An antibody Fv against a TonB C-terminal domain-containing protein

A proline sits in a strand of the target, its nonpolar ring offering a surface for side chains to rest against. That strand, its neighbours and a nearby helix form the site on this TonB C-terminal domain-containing protein from Phyllobacteriaceae. Every structure and binding effect described here is a prediction, and none has been measured.

The target sequence is: MKRLLLGLAFLTAAMLPAHAAETDAEFAQRLHQHLMTVRADERVIAVARDASPSNVTVEFRLDPEGKVGKPKIVHSILSQDAQKAILAALGDLPPILLNGYVAEATYQLPLRLEYTEPVPPAAPAQ

The starting antibody Fv is: VH: QVQLVQSGAEMKKPGASVKVSCKASGYTFAYYWMHWVRQAPGQGLEWMGWIFPADGITNYAQKFQDWVTMTRDTSINTAYMELRLRSDDTAVYYCARAGGIRTNSAFDDWGQGTLVTVSS VL: DIQMTQSPSFLSASVGDRVTITCRASQGISDDLAWYQQKPGKAPKLLIYAADKLQRGVPSRFGGSGSGTEFTLTISSLQPEDFATYYCQQYKSEPITFGPGTKVEIK

Backbone model:
């Protein structure tokens, strides 16, 4: 009777598919973290300093290398110049590592613009 | 398997507040948009706003801007909608999940609804 | 705001009939349209997204079509369990808006 061998094969098979493929939800988390790095861009910091607090929702696609392609803002109260600055910063983000994930969707992500100083602005905190 | 389970029915007076909970399971709660929609008895569907649970960012329909607060607790996968009630706010209140950061923004899973009755 | 209308408001049909429900948007919404089924006392259920894409687990007798401002939901062979109210919804822009609904009764 080879139940131990079958059990070992089952564990190996179960681990292999789970470790080999990134789910949509796991990719969403990495993409969110990747896009949030845009808040370190000096152009975005300048917008946050002038228009804190504010939220924008950005829409974009990824090219086959993982580069953000032609982002747009789907709604915002920000000035046109502020929006251009945010879009330029998004376009300059480095590619996200796809790791074999097929990223052929159009994505949307809300982006909170906050500016923090030693004496905080009157922006809401989250 | 995705599930959204809401808190039970409430009976309130005008001027009181209600806080409806929506507990999510079967998916990564933080990275899917959560919407709130209400339906007055015998009426259609009315969108109230959304929350993005990862950051707690909200956007409310203008009609509700001064009346509703949407929050979440990601440690227990639960969204909340709190509404300061007026006499015409009797409705069933639904939470509904939209697509994650993917843009097929249709509401693909709904809570069972919470009846809130406002009577003097 | 984008206003959504539906026609008819009410229809009565027999099991096996082909049913068509129309939805119109006051502005172009591309294909950012969904259809929902709601039975009495139940939450809405997504049938169609992106105007013509069938949600998983929805029977193939349901189909959607259209783009821009005019959209249709078709039930190719009406079944007894299809007795419900049907809502269209645009998600092109906020505020998100729904059609007023079409109530389908079985004759």

Residues are numbered sequentially along each chain, not by an antibody scheme. Each design is compared with the reference, the best so far, which at first is the starting Fv.

What happens with tyrosine in place of heavy-chain Asp55, in CDR-H2? The calculation strongly disfavors it. The aspartate hydrogen-bonds to His32 on the target's helix, whereas the tyrosine design yields no dependable structure of the complex. A large ring may fit poorly where a short acid meets the histidine.

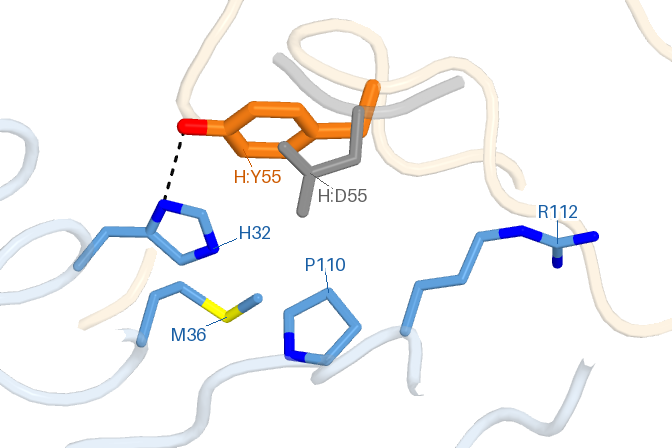
Tyrosine in place of heavy-chain Asp55 near target His32 and Pro110, with the old side chain gray, the new one orange and target residues blue. Throughout, dashed lines are the polar contacts of just the one model drawn; the description keeps to bonds found in a majority of the models.

How about two heavy-chain edits together, tryptophan in place of Tyr31 in CDR-H1 and leucine in place of Ile57 in CDR-H2? The pair is favored and becomes the reference. Tryptophan keeps the tyrosine's contacts with target Ala28, Gln29 and His32 and adds Ala25, while leucine meets target Asn55, Pro110 and Arg112 just as isoleucine does. Broader cover of the helix may help, but this comparison cannot separate the edits.

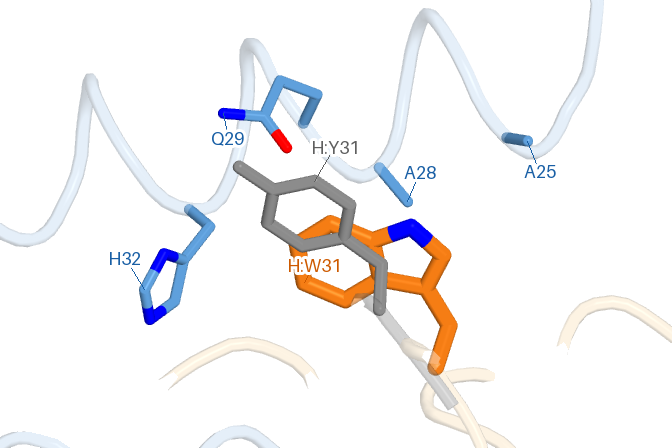
Tryptophan in place of heavy-chain Tyr31, with target Ala25, Ala28, Gln29 and His32.

What does valine in place of heavy-chain Trp31 do? It is heavily disfavored by the calculation. Tryptophan spans four residues of the target's helix, and with valine the complex cannot be modelled with confidence. Valine is nonpolar too, but probably lacks the breadth of either aromatic ring.

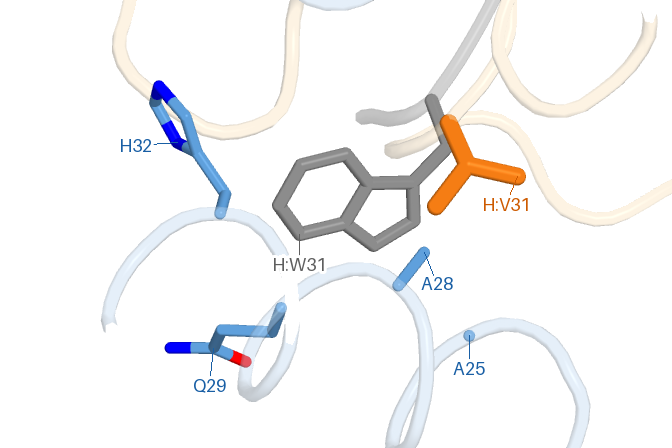
Valine in place of heavy-chain Trp31, with target Ala25, Ala28, Gln29 and His32.

And serine in place of heavy-chain Arg102, in CDR-H3? The calculation disfavors this by a wide margin. In the reference, arginine lies against target Tyr107 and hydrogen-bonds to it and to the backbone of target Val102. The serine design has no reliable placement, perhaps because so short a side chain leaves Tyr107 uncovered.

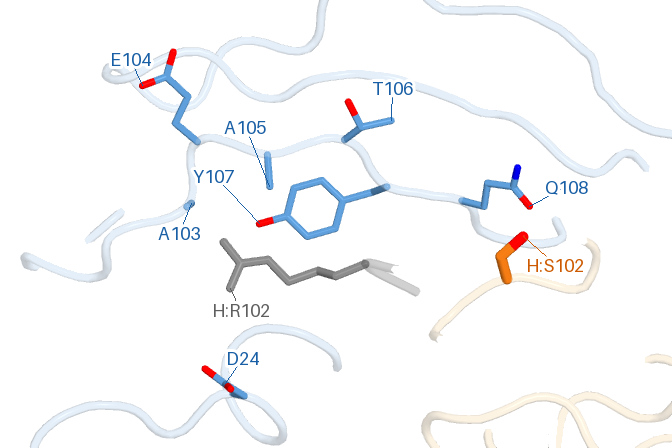
Serine in place of heavy-chain Arg102, overlaid on the reference pose near target Asp24 and Tyr107.

Next door, what comes of asparagine in place of heavy-chain Ile101? This is strongly disfavored. Isoleucine nestles against target Ala28, Tyr107 and Leu109, and its backbone hydrogen-bonds to that of target Gln108. Asparagine leaves the binding geometry uncertain. An amide is probably costly to bury in such nonpolar surroundings.

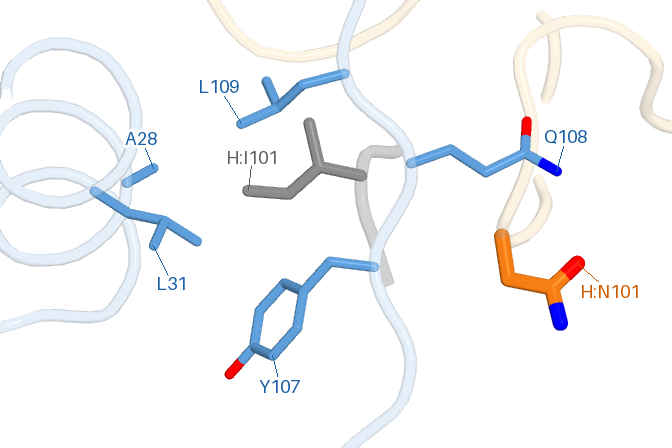
Asparagine in place of heavy-chain Ile101, overlaid on the reference pose with target Ala28, Tyr107 and Leu109.

How does leucine in place of light-chain Glu94, in CDR-L3, fare? The calculation sharply disfavors it. Glutamate both touches and hydrogen-bonds to target His75, and no trustworthy complex emerges with leucine. Its side chain cannot form that bond, which suggests a polar partner suits this histidine.

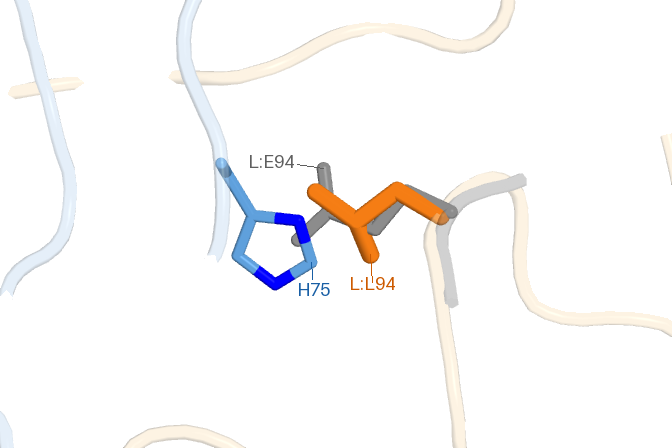
Leucine in place of light-chain Glu94, overlaid on the reference pose beside target His75.

What about alanine in place of heavy-chain Leu57? It is strongly disfavored by the calculation. Leucine rests on target Asn55, Pro110 and Arg112, while the alanine design has no convincing arrangement on the target. A lone methyl group probably covers too little of the proline.

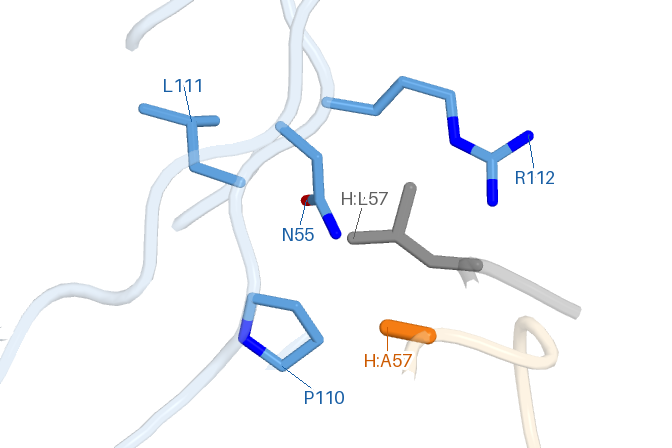
Alanine in place of heavy-chain Leu57, with target Asn55, Pro110 and Arg112.

What if isoleucine goes back in place of heavy-chain Leu57? This is strongly favored and becomes the reference. Isoleucine keeps target Pro110 and Arg112 and trades Asn55 for Leu111. Heavy-chain Trp50 also gains Pro110, and heavy-chain Ile101 reaches target Asp24 and Ala25, though contacts with target Leu109 and His32 are lost elsewhere. Branching nearer the backbone may fit this strand better. Trp31 is now the only change from the start, so it earns the credit for the predicted gain to this point.

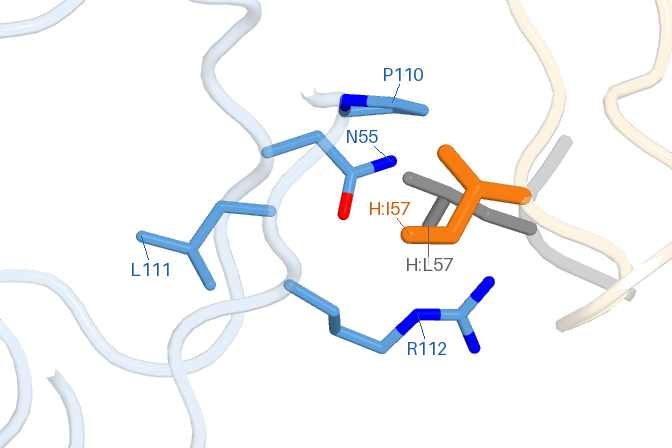
Isoleucine in place of heavy-chain Leu57, with target Asn55, Pro110, Leu111 and Arg112.

What follows from asparagine in place of heavy-chain Asp55 together with serine in place of heavy-chain Arg102? The calculation heavily disfavors the combination. In this reference, the aspartate only grazes target His32 and Pro110, while arginine lies against target His32 and Tyr107 and hydrogen-bonds to His32 and the Gln108 backbone. The edited complex is too uncertain to read. Serine alone is already disfavored in an earlier design, so little can be concluded about asparagine.

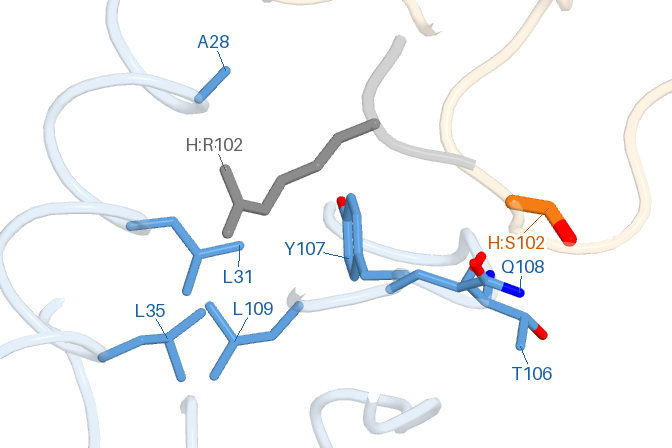
Serine in place of heavy-chain Arg102, overlaid on the reference pose with target Leu31, Tyr107 and Gln108.

Suppose the heavy chain takes aspartate in place of Trp33, in CDR-H1, and arginine in place of Asp55: what then? These edits are strongly disfavored, and no credible complex results. The tryptophan ring that covers target Gln108 and Pro110 is gone, and the charge near target His32 is reversed. Either change could be responsible.

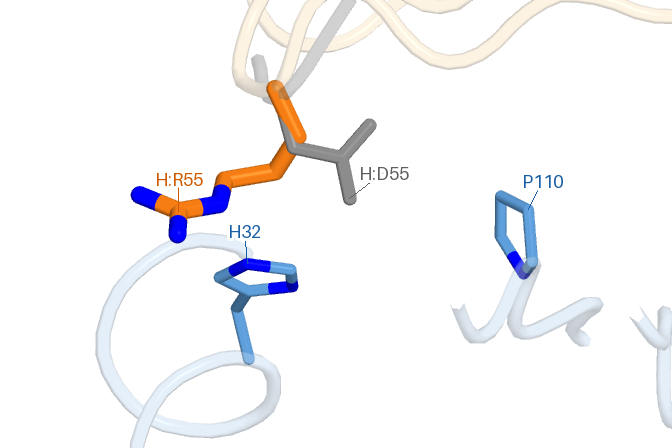
Arginine in place of heavy-chain Asp55, overlaid on the reference pose with target His32 and Pro110.

What does histidine in place of heavy-chain Gly56, in CDR-H2, bring? The calculation strongly disfavors it. Glycine merely brushes target Arg112, whereas histidine hydrogen-bonds to it through both backbone and side chain. But the antibody shifts: heavy-chain Ile57 loses target Leu111 and heavy-chain Ile101 loses target Asp24 and Ala25, even as contacts with target Leu109 and His32 return. The contacts alone do not explain so large a drop; the loop may need glycine's flexibility.

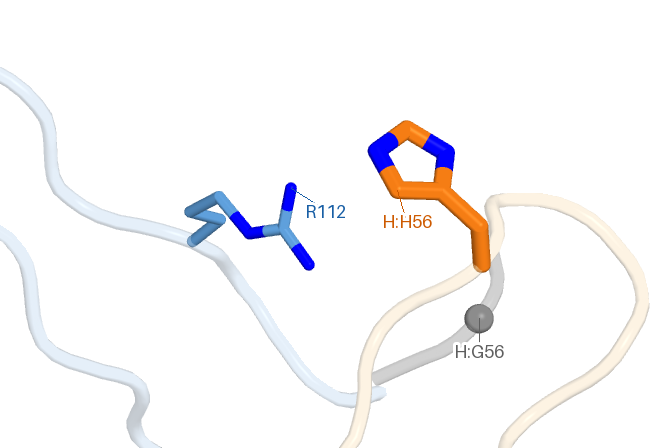
Histidine in place of heavy-chain Gly56, beside target Arg112.

How is methionine in place of heavy-chain Thr28, in CDR-H1, received? It is disfavored by a large margin. Threonine touches only target Ala25, yet with methionine the model finds no secure placement. That one contact says little about why, though a long side chain may crowd the helix.

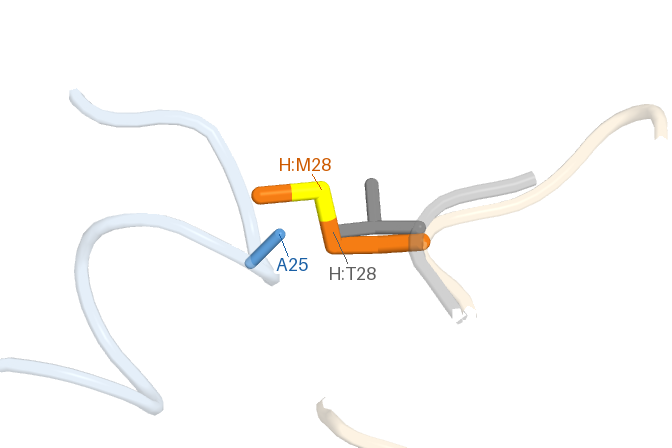
Methionine in place of heavy-chain Thr28, beside target Ala25.

And serine in place of heavy-chain Ile57? The calculation sharply disfavors it. Isoleucine lies across target Pro110, Leu111 and Arg112, and the serine complex cannot be predicted reliably. As with alanine, too little nonpolar bulk is the likely cause.

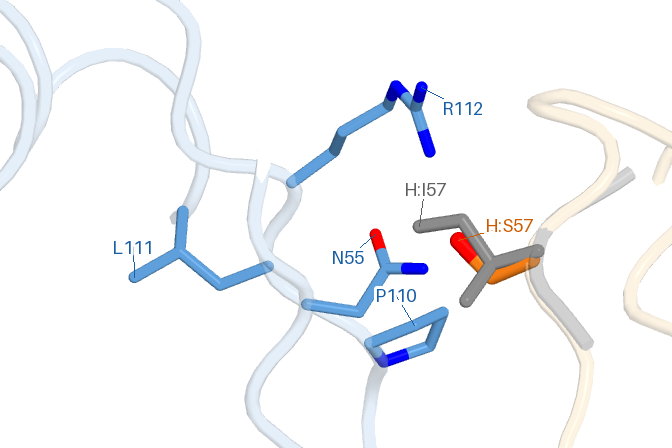
Serine in place of heavy-chain Ile57, with target Pro110, Leu111 and Arg112.

What is the effect of serine in place of heavy-chain Thr103, in CDR-H3? It is disfavored, though less severely. Threonine lightly touches target Ala105 and Thr106, while serine forms a backbone-to-backbone hydrogen bond with Thr106. The antibody moves, gaining some contacts but losing those of heavy-chain Ile101 with target Asp24 and Ala25 and the bond from heavy-chain Arg102 to target His32. Threonine's extra methyl may help hold the loop's shape.

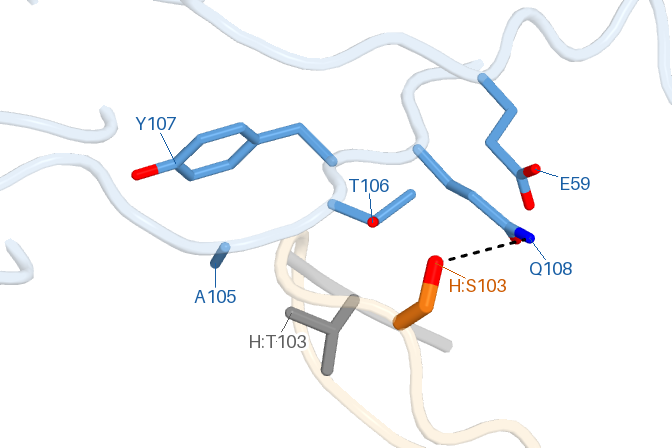
Serine in place of heavy-chain Thr103, with target Ala105, Thr106 and Tyr107.

What happens with leucine in place of heavy-chain Arg102? The calculation favors it, and it becomes the reference. Arginine's hydrogen bond to target His32 goes, but leucine keeps the contact with target Tyr107 and the backbone pairing with Gln108, and adds Ala28 and Leu31. Heavy-chain Trp33 and Phe52 also regain target Leu109. Taken with serine's result, this suggests the position needs bulk between helix and strand more than charge.

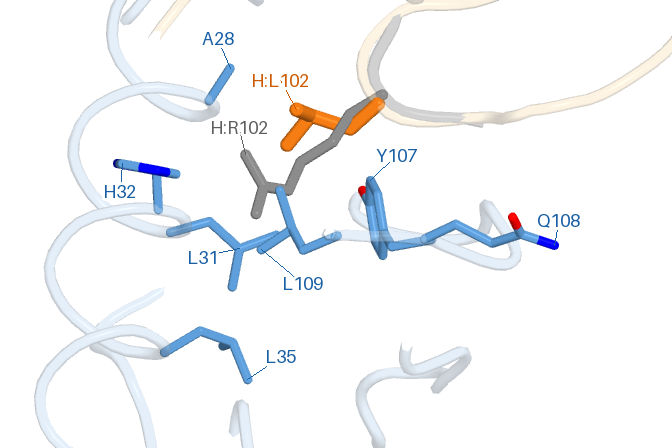
Leucine in place of heavy-chain Arg102, with target Ala28, Leu31, Tyr107 and Gln108.

This design is the best overall, strongly favored over the start and with a confidently predicted interface. It carries two heavy-chain edits, tryptophan in place of Tyr31 and leucine in place of Arg102.

Its sequence is: VH: QVQLVQSGAEMKKPGASVKVSCKASGYTFAWYWMHWVRQAPGQGLEWMGWIFPADGITNYAQKFQDWVTMTRDTSINTAYMELRLRSDDTAVYYCARAGGILTNSAFDDWGQGTLVTVSS VL: DIQMTQSPSFLSASVGDRVTITCRASQGISDDLAWYQQKPGKAPKLLIYAADKLQRGVPSRFGGSGSGTEFTLTISSLQPEDFATYYCQQYKSEPITFGPGTKVEIK

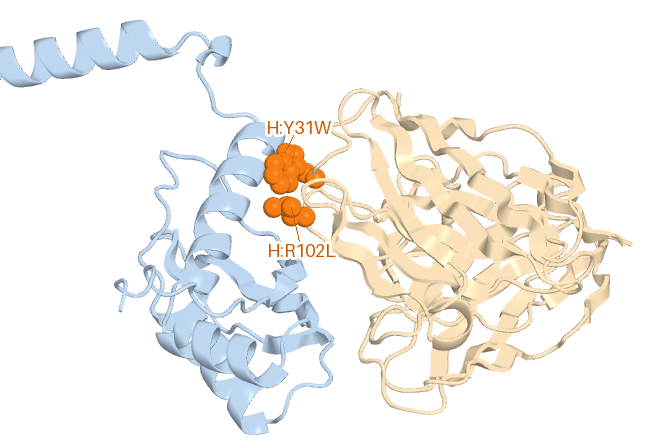
The final complex, with the target pale blue, the binder pale orange and the side chains that differ from the start as orange spheres.

So what does this target want? The predictions favor broad nonpolar cover of its helix and strand, mostly from the heavy chain. That means a large aromatic ring at heavy-chain 31 over the helix, isoleucine at 101 against it, and leucine at 102 between target Leu31 and Tyr107. Around target Pro110, the model places heavy-chain Trp33, Trp50 and Phe52, and prefers isoleucine at 57 even to leucine. It also favors keeping heavy-chain Asp55 by target His32 and light-chain Glu94 by target His75.

The predictions argue against small side chains at heavy-chain 31, 57 and 102, a polar one at 101, bulkier replacements at 28, 55 and 56, and trimming Thr103. An added hydrogen bond is no guarantee of better predicted binding when the antibody shifts on the target.